# Exploring a nanobody interface on the head tail joining protein

The nanobody covers a surface of the head tail joining protein where a helical stretch, several strands and their neighbouring loops meet the end of the chain.

Target sequence: MEKSQFDRYTDGVVKICELKEKKSEFGARISATTKNDLDVIYKLNYQKMSKRVEDIEFAKSESFELTQKIKVRKVKGIKTNNVVLIDGKMHSIKHIDDDGNKNLYLYLQGERELG

Starting nanobody: EVQLVESGGGLVQPGGSLRLSCAASGFIFSYYDMSWVRQAPGKGLEWVSYISWYGNNKNYADSVKGRFTISRDNSKNTLYLQMNSLRAEDTASYYCARLGGPYDPKTVWGQGTLVTVSS

Predicted complex (target, then binder):
Amino acid sequence: MEKSQFDRYTDGVVKICELKEKKSEFGARISATTKNDLDVIYKLNYQKMSKRVEDIEFAKSESFELTQKIKVRKVKGIKTNNVVLIDGKMHSIKHIDDDGNKNLYLYLQGERELG
Amino acid sequence: EVQLVESGGGLVQPGGSLRLSCAASGFIFSYYDMSWVRQAPGKGLEWVSYISWYGNNKNYADSVKGRFTISRDNSKNTLYLQMNSLRAEDTASYYCARLGGPYDPKTVWGQGTLVTVSS
């Protein structure tokens, strides 16, 4: 029996973004404050994953706050310096795990408004 | 009260190294991107480096690329600038800046720390 693909990635849509170049009067790159400060490179359906014991141990060993773990379909070009938007809130990518098959798992840290 | 306090400046020979620190307090440090900005005597402000809220994005002025490294430790509320291969033109007051964001659009500045590179 074929596994149903209709149940995959059922928790919503995530946007994977790059920061636009935005500079202060001193030429410094400034914080993204709105969605207009970001270039969307992917819109992906995602599934929120339960944090397993291994994930909690990983976060402790790396001294970071794991806020969410999400699963998306495998695509090329997602990097840890990309910005993740879920429900209009910004997250940082700490780690990307490629399962060697159809999925990427994104380990997210931090959550803030865009403005 | 939002505060940024720089330290680690001083007198150094050309080719030497210094590490600047910026201690942050009075706000949630991990919510803000940060920069270093410098001002040479008698000159205007020059942006030096930028780091995003968790350190995933970093950027440098061309004049310091390959010599300076920005970093942050969010658990210690501290921003750093490692300065290597220092040159006379690096002589300046160095300022830590908390960049504006969604929770407070204003840039907040530290008091600065003086770096003098002199043979």
């Amino acid at each position: 029996m074929e596994k149903s693909q209709f149940d995959r990635y059922t928790d919503g849509v995530v946007k994977i973004c790059e920061l636009k170049e935005k500079k202060s009067e001193f030429g410094a790159r400034i914080s993204a404050t709105t969605k207009n400060d970001l270039d969307v490179i992917y819109k992906l359906n995602y599934q929120k994953m339960s944090k397993r014991v291994e994930d909690i141990e990983f976060a402790k060993s790396e001294s970071f706050e794991l806020t969410q773990k999400i699963k998306v379909r495998k695509v090329k070009g997602i990097k840890t310096n990309n910005v993740v938007l879920i429900d209009g809130k910004m997250h940082s990518i700490k780690h990307i795990d490629d399962d060697g098959n159809k999925n990427l798992y994104l380990y997210l840290q931090g959550e803030r408004e865009l403005g | 009260e939002v505060q940024l306090v720089e330290s680690g400046g001083g007198l150094v020979q050309p080719g030497g190294s210094l590490r600047l620190s910026c201690a942050a307090s009075g706000f949630i440090f991990s919510y803000y991107d940060m920069s270093w900005v410098r001002q040479a005597p008698g000159k205007g402000l020059e942006w030096v480096s930028y780091i995003s809220w968790y350190g995933n994005n970093k950027n440098y002025a061309d004049s310091v690329k390959g010599r300076f490294t920005i970093s942050r430790d969010n658990s210690k509320n501290t921003l750093y600038l490692q300065m290597n291969s220092l040159r006379a033109e690096d002589t300046a007051s160095y300022y830590c800046a908390r960049l504006g964001g969604p929770y407070d659009p204003k840039t907040v500045w530290g008091q600065g720390t003086l770096v003098t590179v002199s043979s």

All structures and changes in binding described here come from computation, not measurement. Residues are numbered sequentially along each chain, not by an antibody scheme. Each candidate is made from, and compared with, the best design so far, called the parent.

## Candidate 1

Would Y31H, D33I and Y54A hurt how this binder sticks to the target?

Yes, they are predicted to hurt badly. In the parent's CDR1, Tyr31 hydrogen-bonds through its backbone to target Arg112, and Asp33 forms a salt bridge with the same arginine. Isoleucine cannot keep that charge pairing, but the candidate has no reliable modelled position, and no single replacement can be blamed.

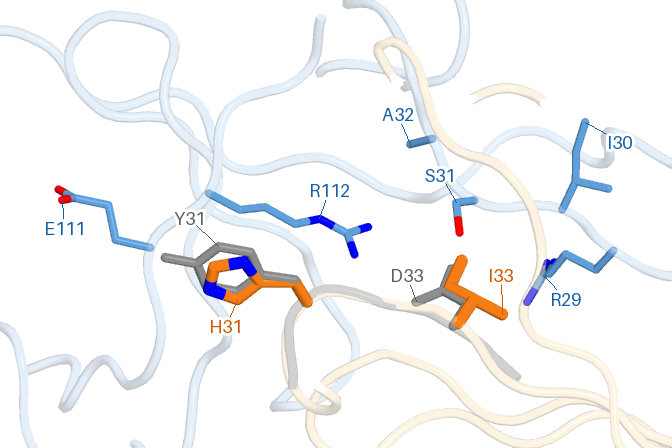
D33I and Y31H are overlaid on the parent's pose near target Ser31 and Arg112, with old side chains gray, new ones orange and target residues blue. Here and below, any dashes link polar atoms that lie close in one sampled model; only those that persist from model to model count as bonds in the text.

## Candidate 2

How would binding shift with D33N, N57T and P102G?

It would likely weaken sharply. The parent's Asn57 touches target Leu19 and hydrogen-bonds to the Asn81 backbone, while its Pro102 rests against target Glu113. Changing both while neutralizing binder Asp33 leaves no dependable arrangement to inspect.

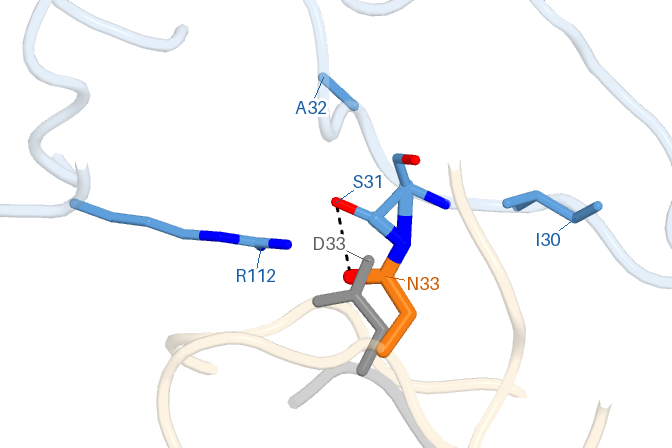
D33N is shown with target Ser31 and Arg112.

## Candidate 3

On a budget that covers only improvements, does N56S with G100Q and G101Y qualify?

It doesn't; predicted binding falls steeply, and the complex is uncertain. The parent's Asn56 hydrogen-bonds to target Ser92 and the backbones of Thr80 and Ile93. Serine may be too short for this, and enlarging the CDR3 glycines near target Thr33 may crowd the loop.

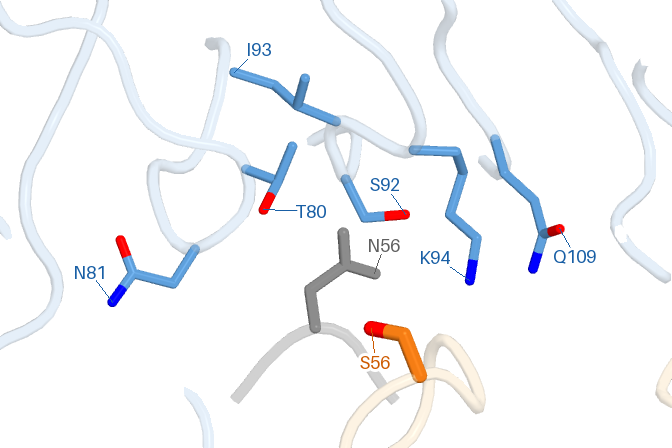
N56S is shown among target Thr80, Ser92 and Ile93.

## Candidate 4

What consequence does N56Q have for binding?

Binding is expected to become weaker. Glutamine still touches target Asn81 but loses the hydrogen bonds to Thr80, Ser92 and Ile93, and binder Asp33 lets go of target Ser31. Since the amide is retained, the extra length probably spoils this CDR2 residue's fit.

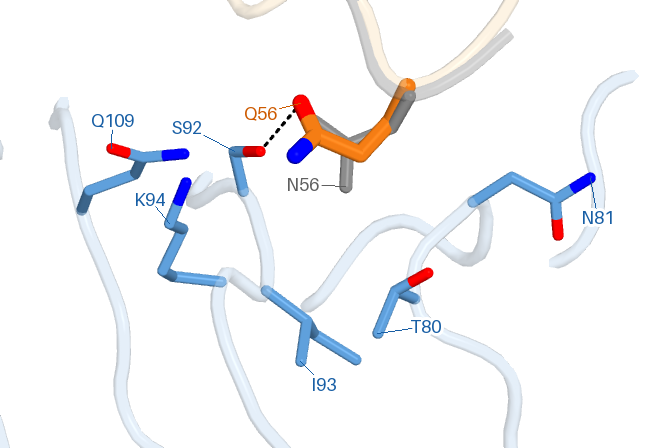
N56Q appears beside target Thr80, Asn81 and Ser92.

## Candidate 5

Would D33N, Y54F and N56S strengthen the binder's grip?

No, the modelled grip is far weaker, with no trustworthy placement. The replacements remove the charge facing target Arg112, a hydroxyl from the ring beside target Gln109, and some reach toward target Ser92. Their separate effects cannot be untangled here.

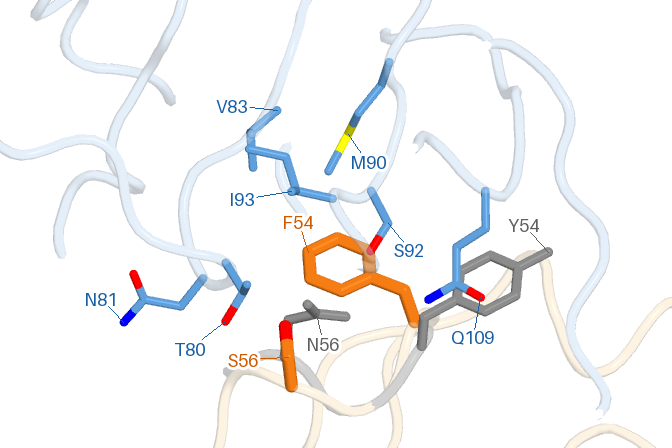
N56S and Y54F are laid onto the parent's pose near target Thr80, Ser92 and Gln109.

## Candidate 6

Would D33G, Y50V and L99W harm binding?

Yes, a large loss is predicted, and the binder finds no convincing position. In the parent, Tyr50 and Leu99 lie against the target helix at Arg29 and Ile30, respectively. Shrinking one and enlarging the other may upset that fit, while glycine gives up the salt bridge.

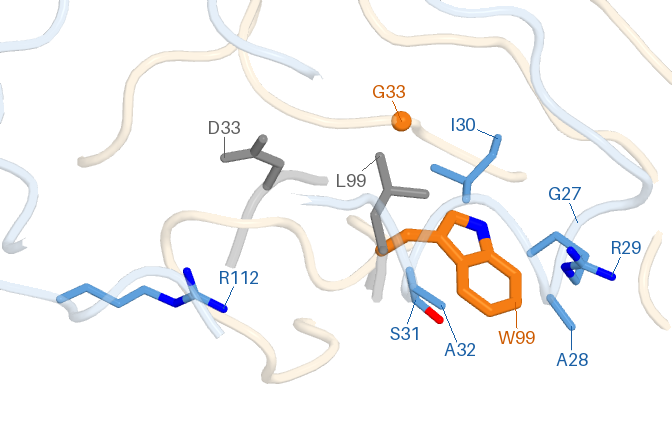
L99W and D33G are shown with target Ile30, Ser31 and Arg112.

## Candidate 7

How would binding change if the binder took on Y50I, Y54Q and G101Q?

It would probably weaken greatly. The binder gives up the rings that meet target Arg29 and the patch of Ser92, Gln109 and Gly110. Lost aromatic surface is a plausible cause, though the new contacts cannot be established.

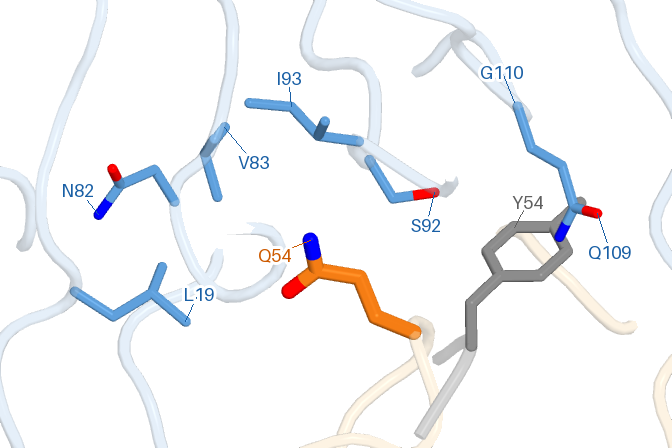
Y54Q is drawn with target Ser92, Gln109 and Gly110.

## Candidate 8

If only stronger binders are worth making, does Y54L qualify?

It doesn't; computed binding goes down. Leucine keeps tyrosine's contact with target Gln109 and Gly110 but misses Ser92. The binder shifts, and despite some new contacts, its Asp33 loses the salt bridge and its Trp53 leaves target His91 and Ser92. A flat ring here may help seat CDR2.

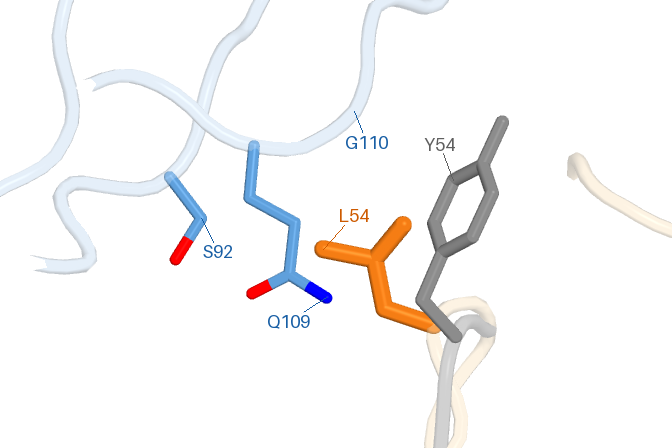
Y54L is shown near target Ser92, Gln109 and Gly110, with the parent laid onto the new pose.

## Candidate 9

What does Y103V do to binding?

Predicted binding becomes weaker. In CDR3, Tyr103 lies against target Arg112 and Glu113 and hydrogen-bonds to the latter's backbone. Valine makes no lasting contact, presumably because it is too short and has no hydroxyl.

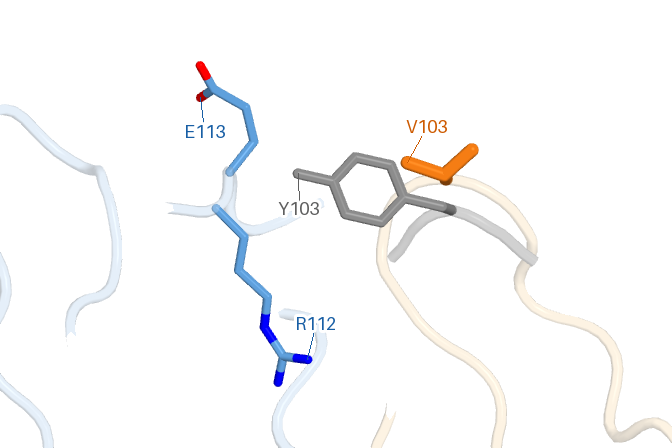
Y103V appears with target Arg112 and Glu113.

## Candidate 10

Would Y31F, Y54F and Y103F tighten the grip?

No, they are expected to loosen it. Binder Phe31 and Phe54 keep the tyrosines' contacts, but Phe103 loses target Arg112 and the hydrogen bond to Glu113. That suggests a role for the Tyr103 hydroxyl, although it is not isolated and binder Asn56 and Pro102 also lose contacts.

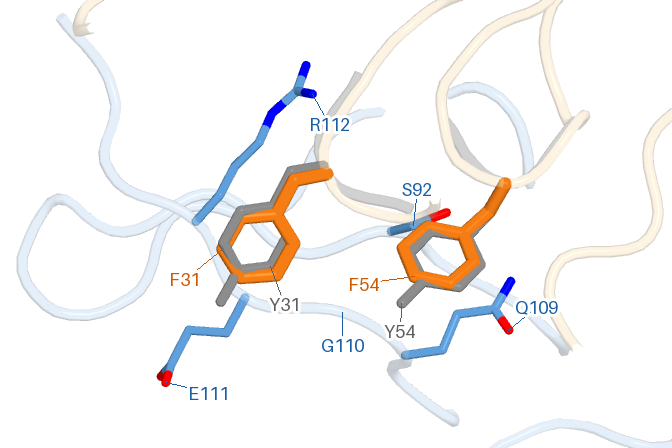
Y54F and Y31F are shown with target Ser92, Gln109 and Arg112.

## Candidate 11

Would Y54Q alone hurt how the binder sticks?

Yes, it is predicted to hurt severely, leaving no credible bound arrangement. A flexible, polar glutamine seems a poorer substitute than leucine for the ring against target Ser92, Gln109 and Gly110.

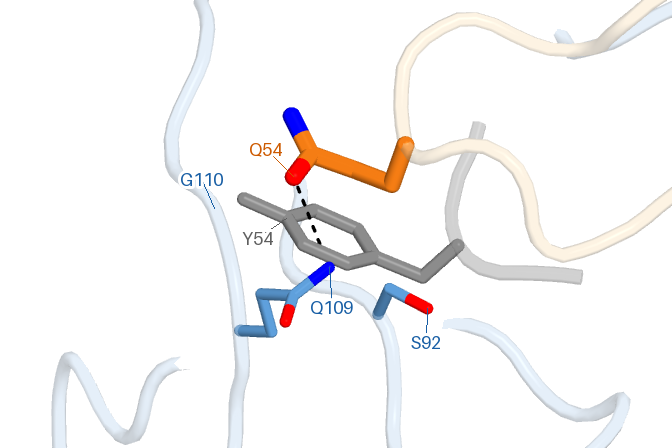
Y54Q appears beside target Ser92, Gln109 and Gly110.

## Candidate 12

Which way would binding move with D33N, Y50Q and L99Y?

It would likely drop a long way. The charge paired with target Arg112 disappears, and the side chains facing target Arg29 and Ile30 change too. The modelled complex is too uncertain to show which matters most.

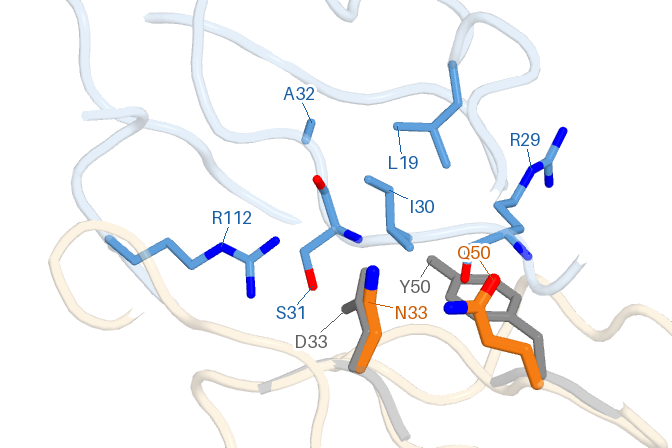
D33N and Y50Q are overlaid on the parent's pose near target Arg29, Ser31 and Arg112.

## Candidate 13

Does Y50D earn a place in a budget reserved for better binders?

It doesn't; modelled binding declines. Aspartate keeps tyrosine's contact with target Arg29, adds a hydrogen bond to its backbone and touches Ala28. However, binder Asp33 loses its salt bridge and Asn56 its bond to target Ile93, which may outweigh the local gains.

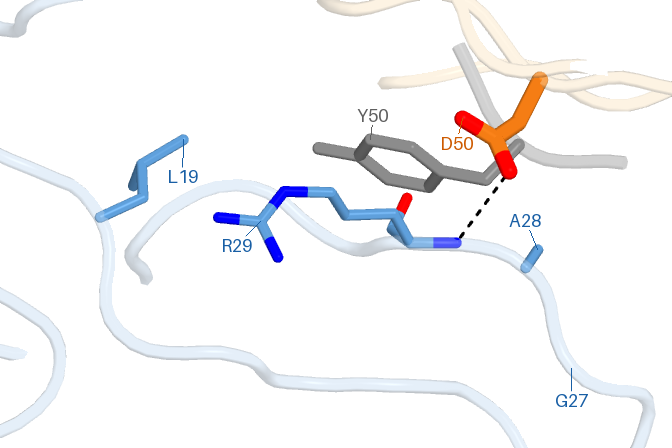
Y50D is drawn with target Leu19, Ala28 and Arg29.

## Candidate 14

What effect does D33W have on binding?

Binding is predicted to become much weaker, with no well-defined complex. Aspartate hydrogen-bonds to target Ser31 and pairs with Arg112, whereas tryptophan is neutral and bulky. Lost charge, crowding or both could be responsible.

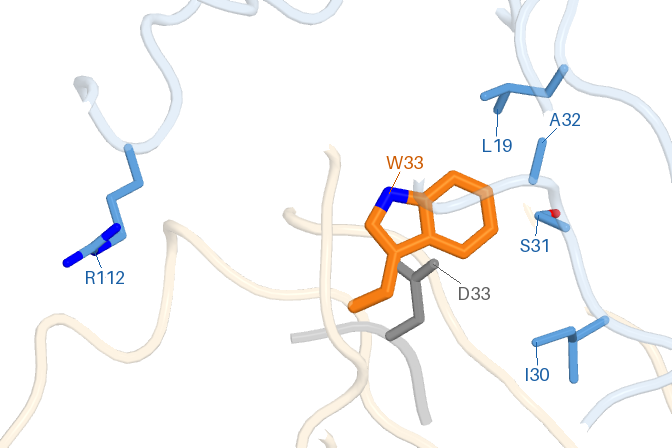
D33W is shown near target Ser31 and Arg112.

## Candidate 15

Would N59F strengthen how the binder grips the target?

Yes, it is predicted to strengthen binding. Asn59 in CDR2 only grazes target Arg29, while phenylalanine settles against it, probably because a broad ring suits arginine's long chain and flat tip. In the framework, Val37 gains contact with target Phe26, and Trp47 with target Arg29. N59F is carried forward into the new parent.

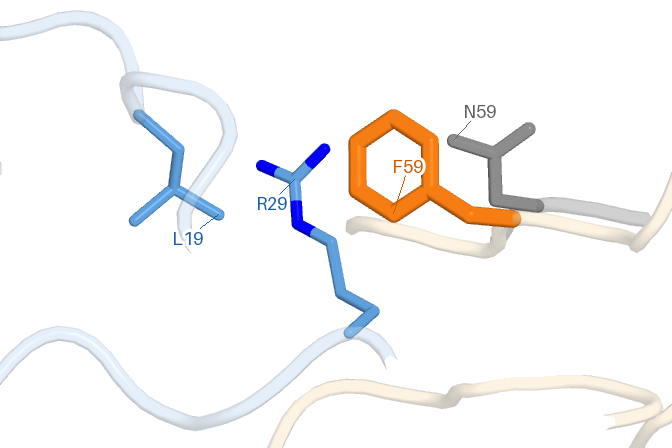
N59F appears with target Leu19 and Arg29.

## Candidate 16

Would Y54F hurt this parent's binding?

No, it likely has no real effect. Phenylalanine covers target Ser92, Gln109 and Gly110 as tyrosine does, so the hydroxyl seems dispensable. CDR3 loses contacts with target Ser31 and Leu114 at no evident cost, and the parent is retained.

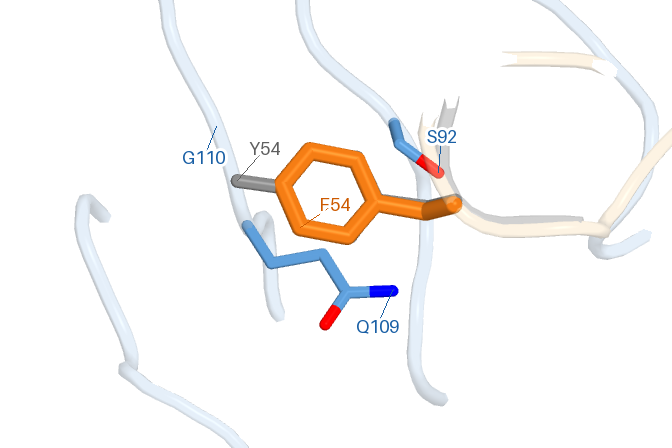
Y54F is shown with target Ser92, Gln109 and Gly110.

## Candidate 17

How would binding shift with Y54F, G101K and P102G?

It would probably strengthen. Binder Phe54 keeps the same neighbours, and Lys101 brushes target Ala32 and the tail from Arg112 to Gly115, where glycine has no steady contact. Gly102 trades proline's packing against target Glu113 and Leu114 for a hydrogen bond between its backbone and that of Leu114. Binder Asp33 moves its hydrogen bond from target Ser31 to Thr33, and binder Tyr50 moves from target Arg29 to Leu19.

Since Y54F alone is about neutral, the CDR3 pair plausibly helps by reshaping the loop, though neither can be credited individually. All three replacements are kept.

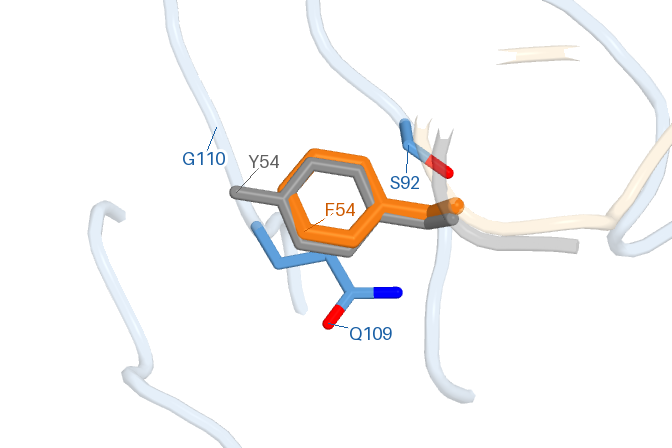
Y54F is drawn beside target Ser92, Gln109 and Gly110.

## What does this target want from a binder?

The best design is candidate 17, which carries Y54F, N59F, G101K and P102G and is predicted to bind far better than the starting nanobody.

Final sequence: EVQLVESGGGLVQPGGSLRLSCAASGFIFSYYDMSWVRQAPGKGLEWVSYISWFGNNKFYADSVKGRFTISRDNSKNTLYLQMNSLRAEDTASYYCARLGKGYDPKTVWGQGTLVTVSS

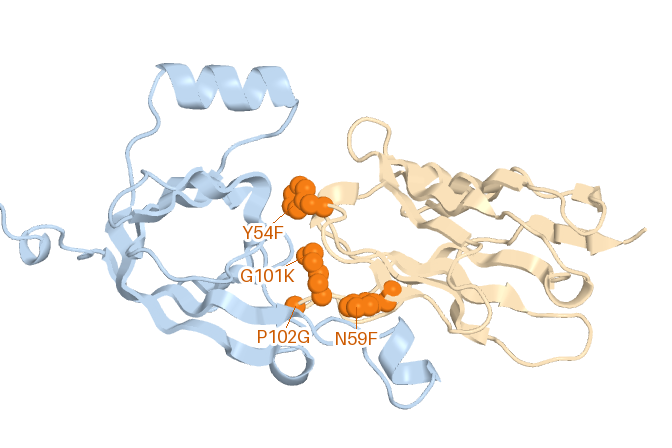
The final complex shows the target in pale blue and the binder in pale orange, with side chains changed from the start as orange spheres.

The predictions favor a small acidic residue at binder position 33, facing target Arg112, and asparagine at 56 to bond with target Thr80, Ser92 and Ile93. They favor aromatic rings in CDR2: tyrosine or phenylalanine at 54, and phenylalanine at 59, which ends up against target Leu19, Lys20 and Glu21. In CDR3, they prefer tyrosine to valine at 103, although it has no steady contact in the final model, and Lys101 together with Gly102 beside the target's tail.

Binder Trp53 spans target Met90 to Ser92 and Gly110 to Arg112, while framework Val37, Leu45 and Trp47 surround target Phe26. These hydrophobic residues are never replaced, so their importance is inferred from contacts alone.

The predictions disfavor tryptophan at binder position 33, a longer amide at 56, losing the ring at 54 and aspartate at 50. A new local contact seems to be worth little if it costs the salt bridge and disturbs the CDR2 hydrogen bonds.